# Shaping a minibinder against bacterial 3-dehydroquinate dehydratase

The starting design is a 76-residue minibinder that lays its β-strands across a helix of a bacterial 3-dehydroquinate dehydratase, with its own helix 1 alongside.

Target sequence: MKILLLNGVNMNMLGRRDPALYGTLTLVELEEIVSERAALIGATVVAEQSNCEGKLVDILQQTDADAVVFNAGAYSHYSYALRDCIECIAVPVVEVHMTDIYKRKEFRHTDVLADVCRARFYGNGINSYIEAVDFAVREWGKNE

Starting design: GEEEEEEEIIKEAMEKLAKRVLEKKEKNLNIAPAIVEINGKLIIFLGVLRKTEDGEEEIEFKDLTSGEVVKYRLER

Structure prediction before any mutation:
Amino acid sequence: MKILLLNGVNMNMLGRRDPALYGTLTLVELEEIVSERAALIGATVVAEQSNCEGKLVDILQQTDADAVVFNAGAYSHYSYALRDCIECIAVPVVEVHMTDIYKRKEFRHTDVLADVCRARFYGNGINSYIEAVDFAVREWGKNE
Amino acid sequence: GEEEEEEEIIKEAMEKLAKRVLEKKEKNLNIAPAIVEINGKLIIFLGVLRKTEDGEEEIEFKDLTSGEVVKYRLER
């Protein structure tokens, strides 16, 4: 089973953001941890990151992965381009947020991707990604 | 007892992690993770290769669950 780990806008800045909100992990560290978890449960991960909304759309449309674990960053609050993209592709998408968006400013409470994704895990940092990988393998992995 | 078994599992994971950090160095990566499950709970370690002030190399093990850091000097 192949999982696309997709991180959106500003996720390349992990490790240099507010540690109270995002912790101290860098993006490379996060990608390595998620890949290790996936390998332990029978999946492989390919990782991509972009700050560009259109590039994220292209990646989602072109992926040959069996499932996507996607943290869109701030795009999750307003990107109908990503929403429509997720809705029209066949690949299931599991949404992730590192922070608890409902404990932040009101404009972050809107999530336009949520109802087109198969599940959402948020507010637990790296563990939100681990939960998303575990979910994807359970739902769409081979029967073993 | 159980605490001694858990300590041995963690020690073995850290030894494997040290080898993996050295393997990743050959691919120009300075980090490697290890994840172990003990009693249904995931413990996540991150090994980071660092250079000391005197130019030697050591591996820092960070337990992401507890926040503890252990330093491990490379043996030749």

The target helix presents acidic E29, E32 and E36, nonpolar V28, I33 and L40, and basic R37. The binder covers these with I31, P33 and I35 from strand 1 and L42, I44 and L46 from strand 2. Its R20 and K24 form salt bridges to target E36 and E32, respectively, while its K62 and L64 reach T24 and L25 in a target loop.

Nothing here is measured in the laboratory: both the structures and the effect of each step are computed predictions. Every step alters the template, meaning the best design so far, and all swaps are in the binder.

## The acidic face of the target helix

Step 1 is L29→Y/V48→L/K62→L. Binder L29 and V48 only graze target E32 and E29, respectively, and K62 hydrogen-bonds to target T24. The result is a predicted loss, and the template stays. No reliable placement emerges for the variant. Leucine cannot make the lysine's hydrogen bond, but the cause could lie with any of the three swaps.

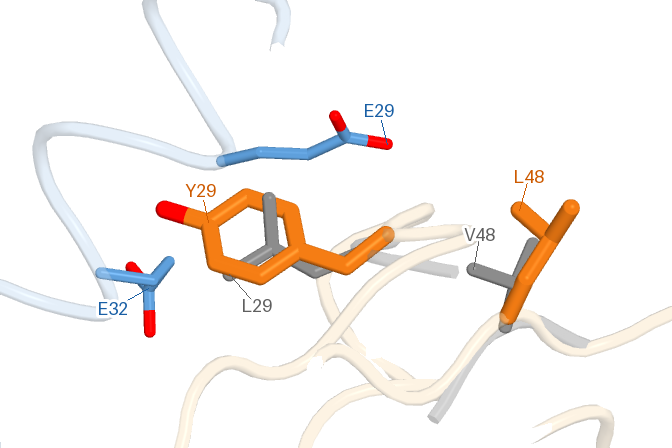
L29→Y/V48→L overlaid on the template's pose near target E29 and E32, with old side chains gray, new ones orange and target residues blue. Dashes in these pictures mark polar contacts in a single prediction; a bond that most other predictions lack is treated as absent in the text.

Step 2, K24→R/L29→H/P33→N/L64→V, alters the lysine paired with target E32, the leucine brushing it, the proline against target E32, I33 and E36, and the leucine on target L25. It is computed to be unfavorable and is set aside. The binding position is uncertain, though polar asparagine may be a poor cover for the target's I33.

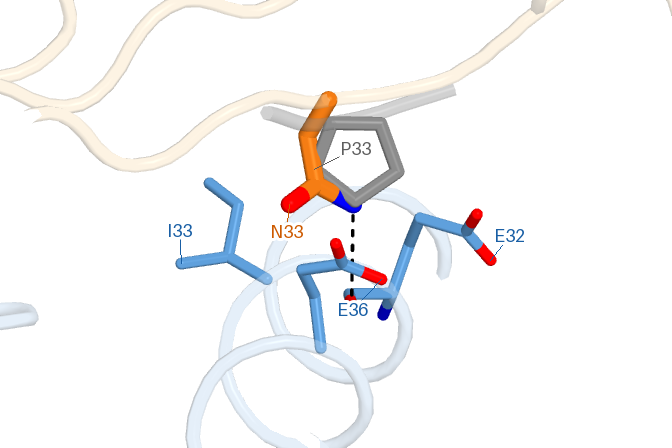
P33→N beside target E32, I33 and E36.

In step 3, I31→E/L46→F replaces an isoleucine resting on target V28, E29 and E32 and a leucine on target E29 and I33. The variant is a poorer predicted binder and is dropped. It has no dependable pose. A new carboxylate beside two target glutamates plausibly repels them, and phenylalanine may add crowding.

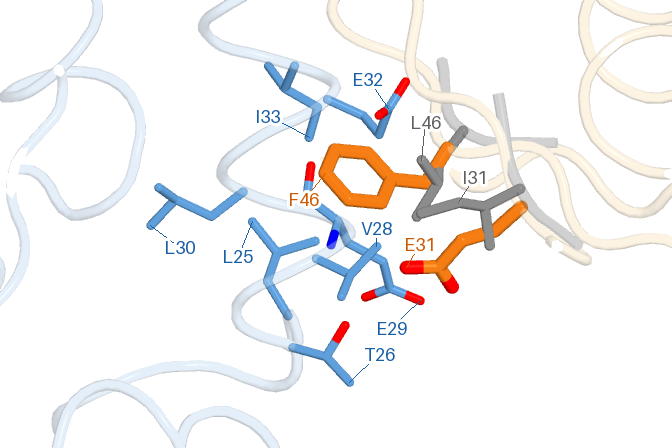
I31→E/L46→F overlaid on the template's pose near target V28, E29, E32 and I33.

Step 4 applies P33→V/V48→R to the proline over target E32, I33 and E36 and the valine at the fringe of target E29. This is a predicted gain and becomes the template. V33 keeps the proline's partners, while R48 forms a salt bridge with target E29. Arginine probably supplies the reach and charge that valine lacks, and β-branched valine suits a strand better than proline does, so either swap could contribute.

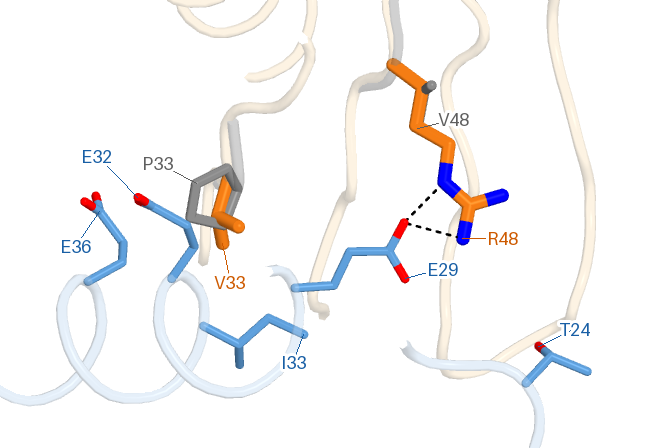
P33→V/V48→R with target T24, E29, E32, I33 and E36.

Step 5 combines K24→R/I31→F/D54→E. The lysine pairs with target E32, the isoleucine lies on target V28, E29 and E32, and the loop aspartate has no lasting contact. The set is expected to enhance affinity and is carried forward. R24 and F31 retain those partners, E54 stays clear, and binder K62 loses its hydrogen bond to target T24. Phenylalanine may cover the valine and the glutamates' aliphatic stems more fully, although its share is not isolated.

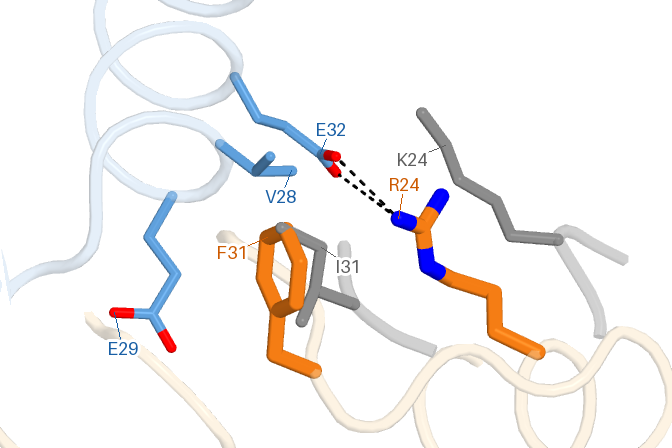
I31→F/K24→R against target V28, E29 and E32.

Step 6, F31→Y/L46→M/K62→L, changes that phenylalanine, the leucine now on target E29 alone, and the lysine just skimming target T24. A large predicted loss follows, leaving the template unchanged. The variant cannot be placed with confidence. An added hydroxyl or a more flexible side chain might disturb a close fit, but the contacts offer no clear explanation.

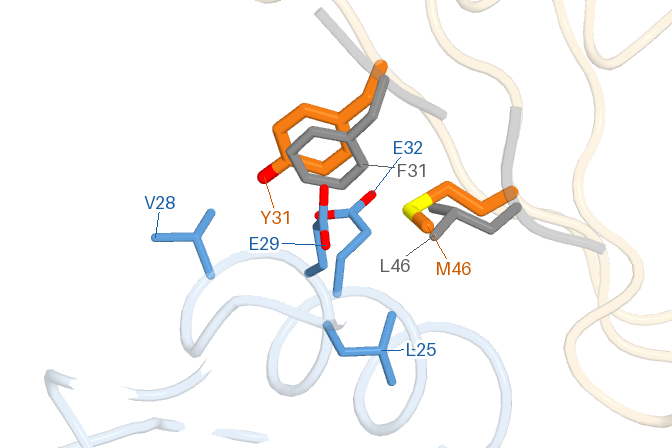
F31→Y/L46→M near target L25, V28, E29 and E32.

## The packing around target I33 and R37

Step 7 is I35→M/L42→K/I44→L. Binder I35 lies against target E36, R37 and L40, L42 against target R37, and I44 against target I33. The combination is computed to be strongly unfavorable and is discarded. No trustworthy pose remains. Lysine would put positive charge beside the target's arginine, and losing two β-branched residues may loosen the sheet.

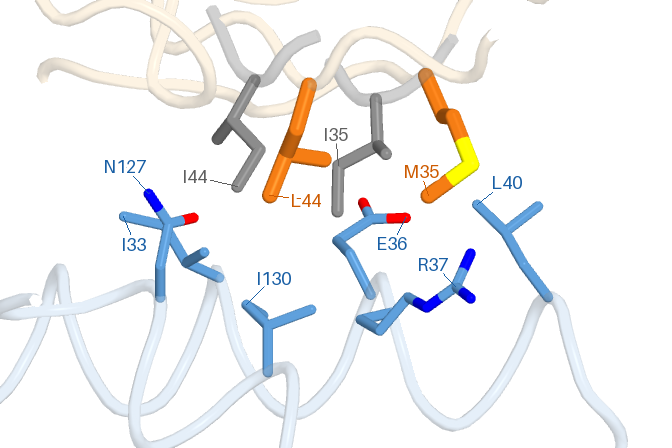
I35→M/I44→L near target I33, E36, R37 and L40.

In step 8, R20→K/I44→P alters an arginine that now bridges both target E32 and E36, along with the isoleucine on target I33. The pair is expected to reduce affinity and is not kept. K20 bridges only target E36, P44 touches target I130 instead of I33, and binder L64 picks up target I33. Proline is the likelier culprit, since it lacks a backbone NH for strand pairing and gives up a nonpolar contact.

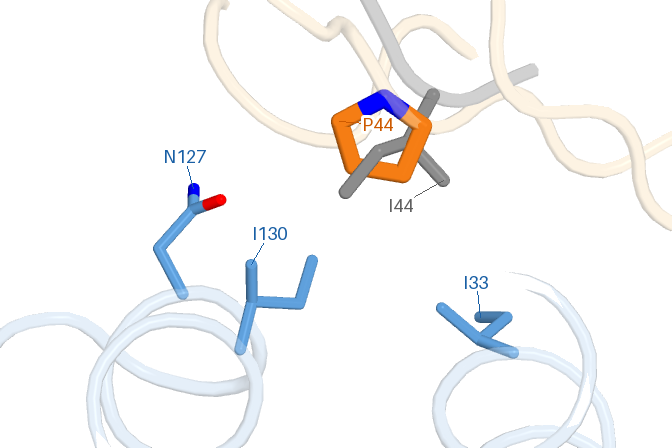
I44→P with target I33, N127 and I130.

Step 9 makes V33→A/L46→R/R48→K. The valine covers target E32, I33 and E36, and the leucine meets target E29. The arginine bridges target E29 and hydrogen-bonds to target T24, including its backbone. This variant is a much poorer predicted binder, so the template holds. Its placement is unresolved. Alanine may leave a gap, and lysine, despite keeping the charge, offers fewer hydrogen-bonding groups than arginine.

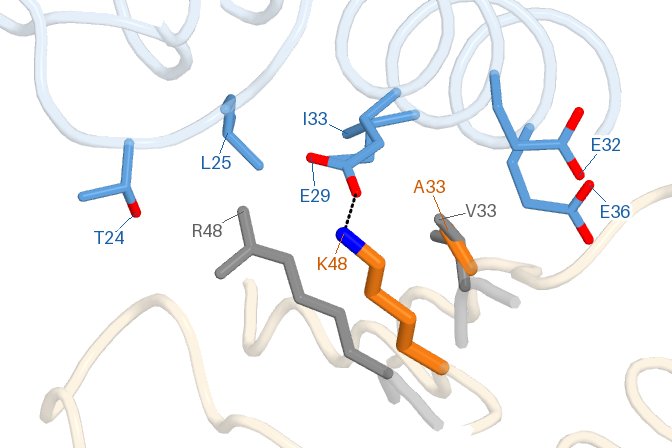
V33→A/R48→K near target T24, E29, E32, I33 and E36.

## Binder helix 1 and the periphery

Step 10, A18→H/Y72→V, involves positions in helix 1 and strand 4 that have no persistent contact with the target. It is computed to be favorable, and both swaps enter the template. Neither new residue engages the target, so the contacts do not explain the gain. An effect on the binder's own fold is possible.

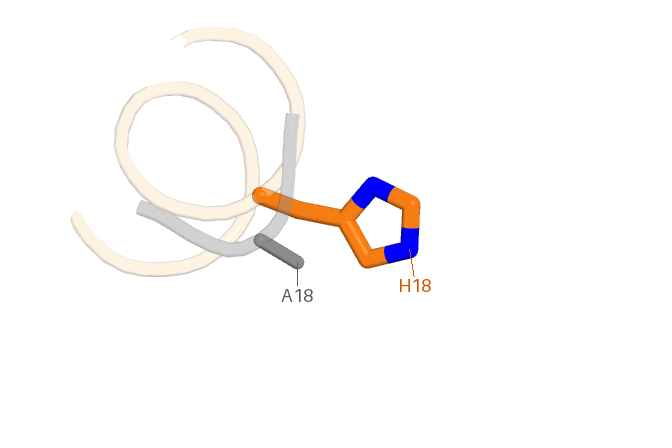
A18→H, with no target residue near enough to be drawn.

Step 11 tries R20→Y/F31→M, replacing the arginine that bridges target E32 and E36 and the ring on target V28, E29 and E32. The outcome is a predicted loss, and the swaps are left behind. Y20 finds no steady partner, M31 misses target V28, and binder R48 loses its bond to the target T24 backbone. Less charge pairing and thinner nonpolar cover probably both matter.

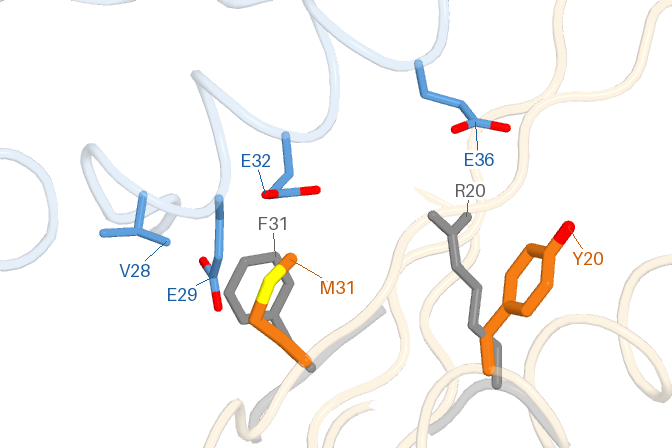
F31→M/R20→Y with target V28, E29, E32 and E36.

Step 12 is R20→K/D63→N/T65→N/K71→Y. Of the four old residues, only the arginine holds steady contacts, to target E32 and E36. The variant is a better predicted binder and takes over as the template. K20 bridges target E36 alone, the other three remain unengaged, and binder L64 leaves target L25. These contacts do not account for the gain, but lysine is evidently tolerated at 20, which supports suspecting the proline in step 8.

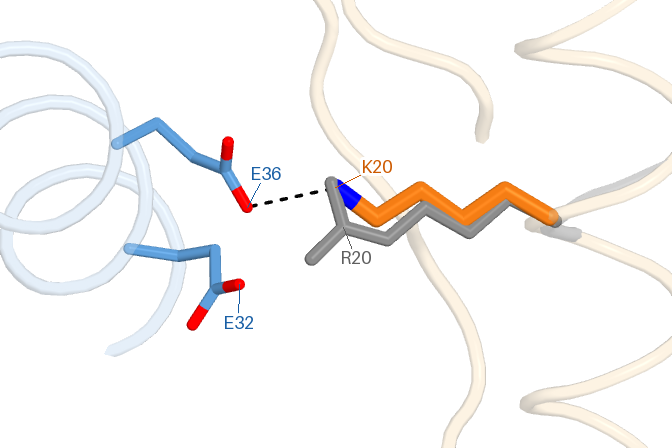
R20→K beside target E32 and E36.

## Binder strand 1 and its surroundings

Step 13, V33→R/I35→N/L42→Y/R48→N, changes three residues that together cover the target helix from E32 to L40, plus the arginine holding target E29 and the T24 backbone. It is expected to reduce affinity sharply and is rejected. No credible pose is found. Polar groups on the packing face and removal of the charge at 48 are both plausible causes.

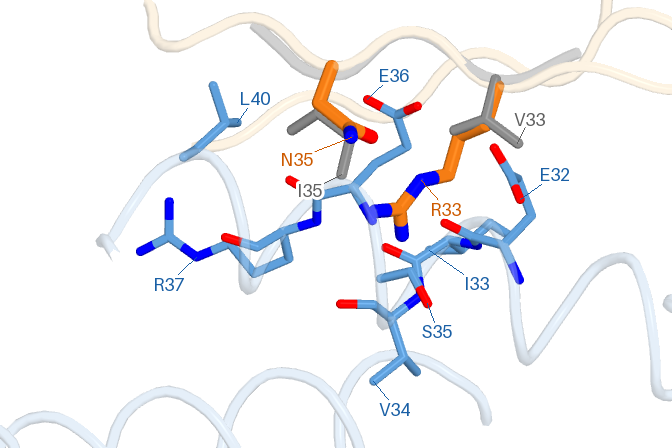
V33→R/I35→N overlaid on the template's pose near target E32, I33, E36, R37 and L40.

Step 14 applies F31→I/V33→H/I35→Y to the strand 1 row that runs along the target from V28 to L40. The predicted loss is large, and the template is retained. The binding mode is uncertain. Isoleucine served at 31 in the starting design, so suspicion falls more on the rings at 33 and 35, which may be too bulky.

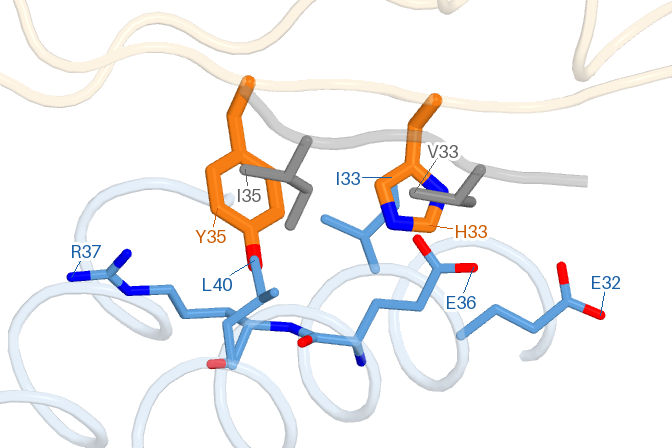
I35→Y/V33→H near target E32, I33, E36, R37 and L40.

In step 15, R24→H/F31→S replaces the arginine paired with target E32 and the ring over target V28, E29 and E32. This is computed to be unfavorable and is not adopted. H24 scarcely reaches target E32, and S31 touches and hydrogen-bonds to target E29 only. Binder K20 and the V33 backbone gain bonds to target E32, binder I35 gains target I33, and V33 loses target E36. The new bonds apparently cannot repay the lost ring and arginine salt bridge.

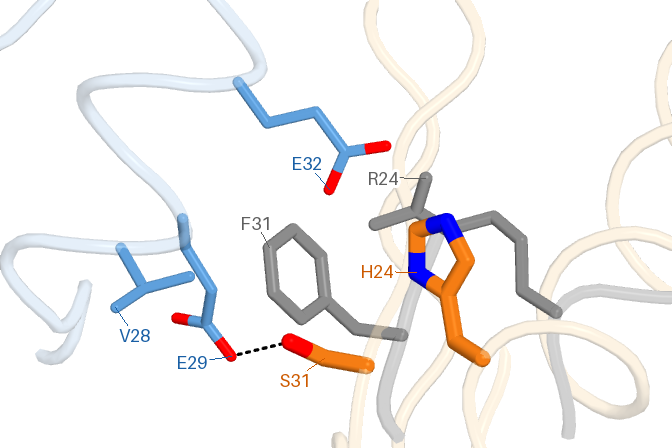
F31→S/R24→H with target V28, E29 and E32.

Step 16 is K20→N/R24→Y/I35→R/L46→Y. The first two residues bridge target E36 and E32, the isoleucine meets target E36, R37 and L40, and the leucine meets target E29. Affinity is expected to fall steeply, and the template stands. The variant has no well-defined pose. It removes both of helix 1's salt-bridging charges and sets an arginine near target R37, either of which could be costly.

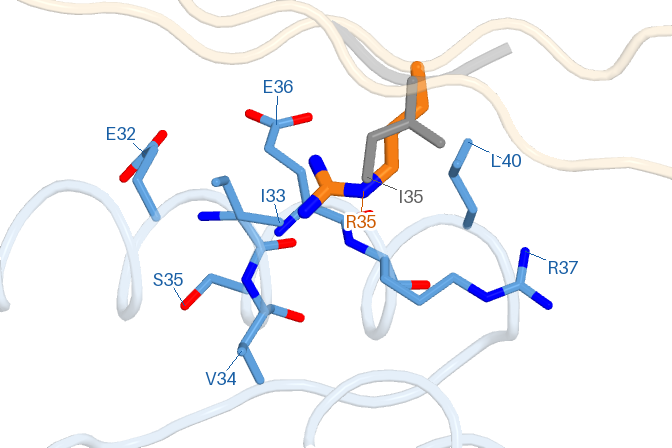
I35→R overlaid on the template's pose near target E36, R37 and L40.

Step 17, F31→Y/I35→Y/L42→M/K62→E, alters the ring on target V28, E29 and E32, both residues against target R37, and the lysine grazing target T24. It gives a far poorer predicted binder and is abandoned. The placement is again unreliable. Tyrosine at 31 and at 35 has featured in earlier large losses, suggesting a poor fit, though neither is tested alone.

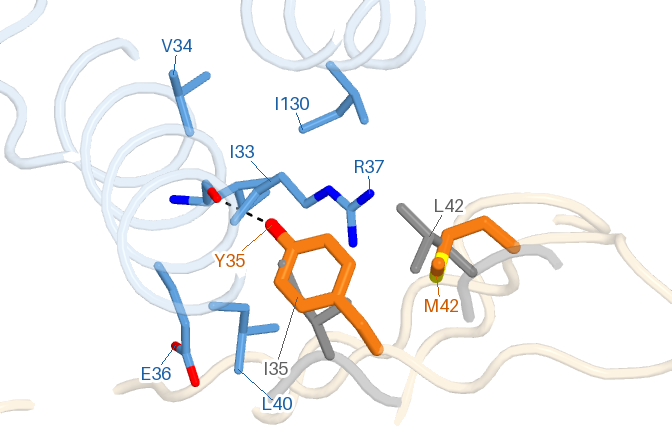
I35→Y/L42→M near target I33, E36, R37 and L40.

Step 18 makes L22→K/T52→D, in helix 1 and strand 2, where neither residue has a regular target partner. The prediction is essentially unchanged, and the template is kept as it is. Both new charges remain out of steady contact, which probably explains the indifference.

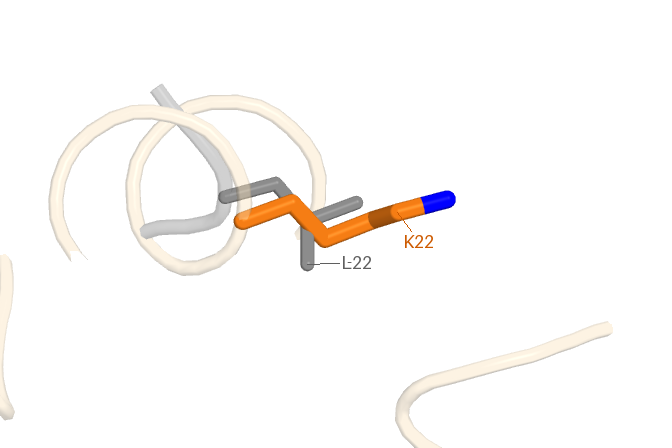
L22→K, with no target residue close enough to be drawn.

## The interface as a whole

The best design overall comes from step 12 and carries the swaps of steps 4, 5, 10 and 12. It is a far better predicted binder than the starting design, and its interface is modelled with confidence.

Final design: GEEEEEEEIIKEAMEKLHKKVLERKEKNLNFAVAIVEINGKLIIFLGRLRKTEEGEEEIEFKNLNSGEVVYVRLER

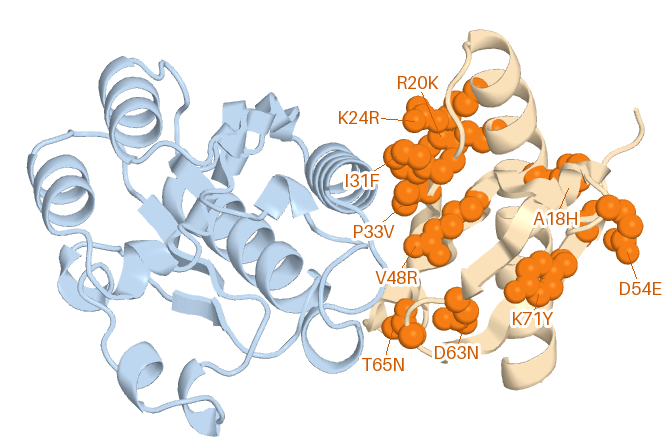
The whole final complex, with the target pale blue, the binder pale orange and side chains that differ from the start as orange spheres.

The predictions favor a nonpolar sheet face bordered by positive charge. Binder K20, R24 and R48 pair with target E36, E32 and E29, respectively, and R48 also holds the target T24 backbone. Lysine or arginine serves at 20 and 24, while arginine is the best-supported choice at 48.

Between these charges, the favored residues are phenylalanine at binder position 31, over target V28 and the neighboring glutamates, and compact valine at 33, over target I33. Binder I35, L42, I44 and L46 complete the cover from target E29 to L40 with branched aliphatic side chains. Every variant that alters one of these four is a predicted loss, always a large one when I35 is involved.

Because swaps come in groups, the cautions for single positions are inferences. The predictions argue against polar, charged or bulky replacements at binder positions 33, 35 and 42, a polar or acidic residue at 31, proline at 44, and neutralizing the basic residues that face the target's glutamates.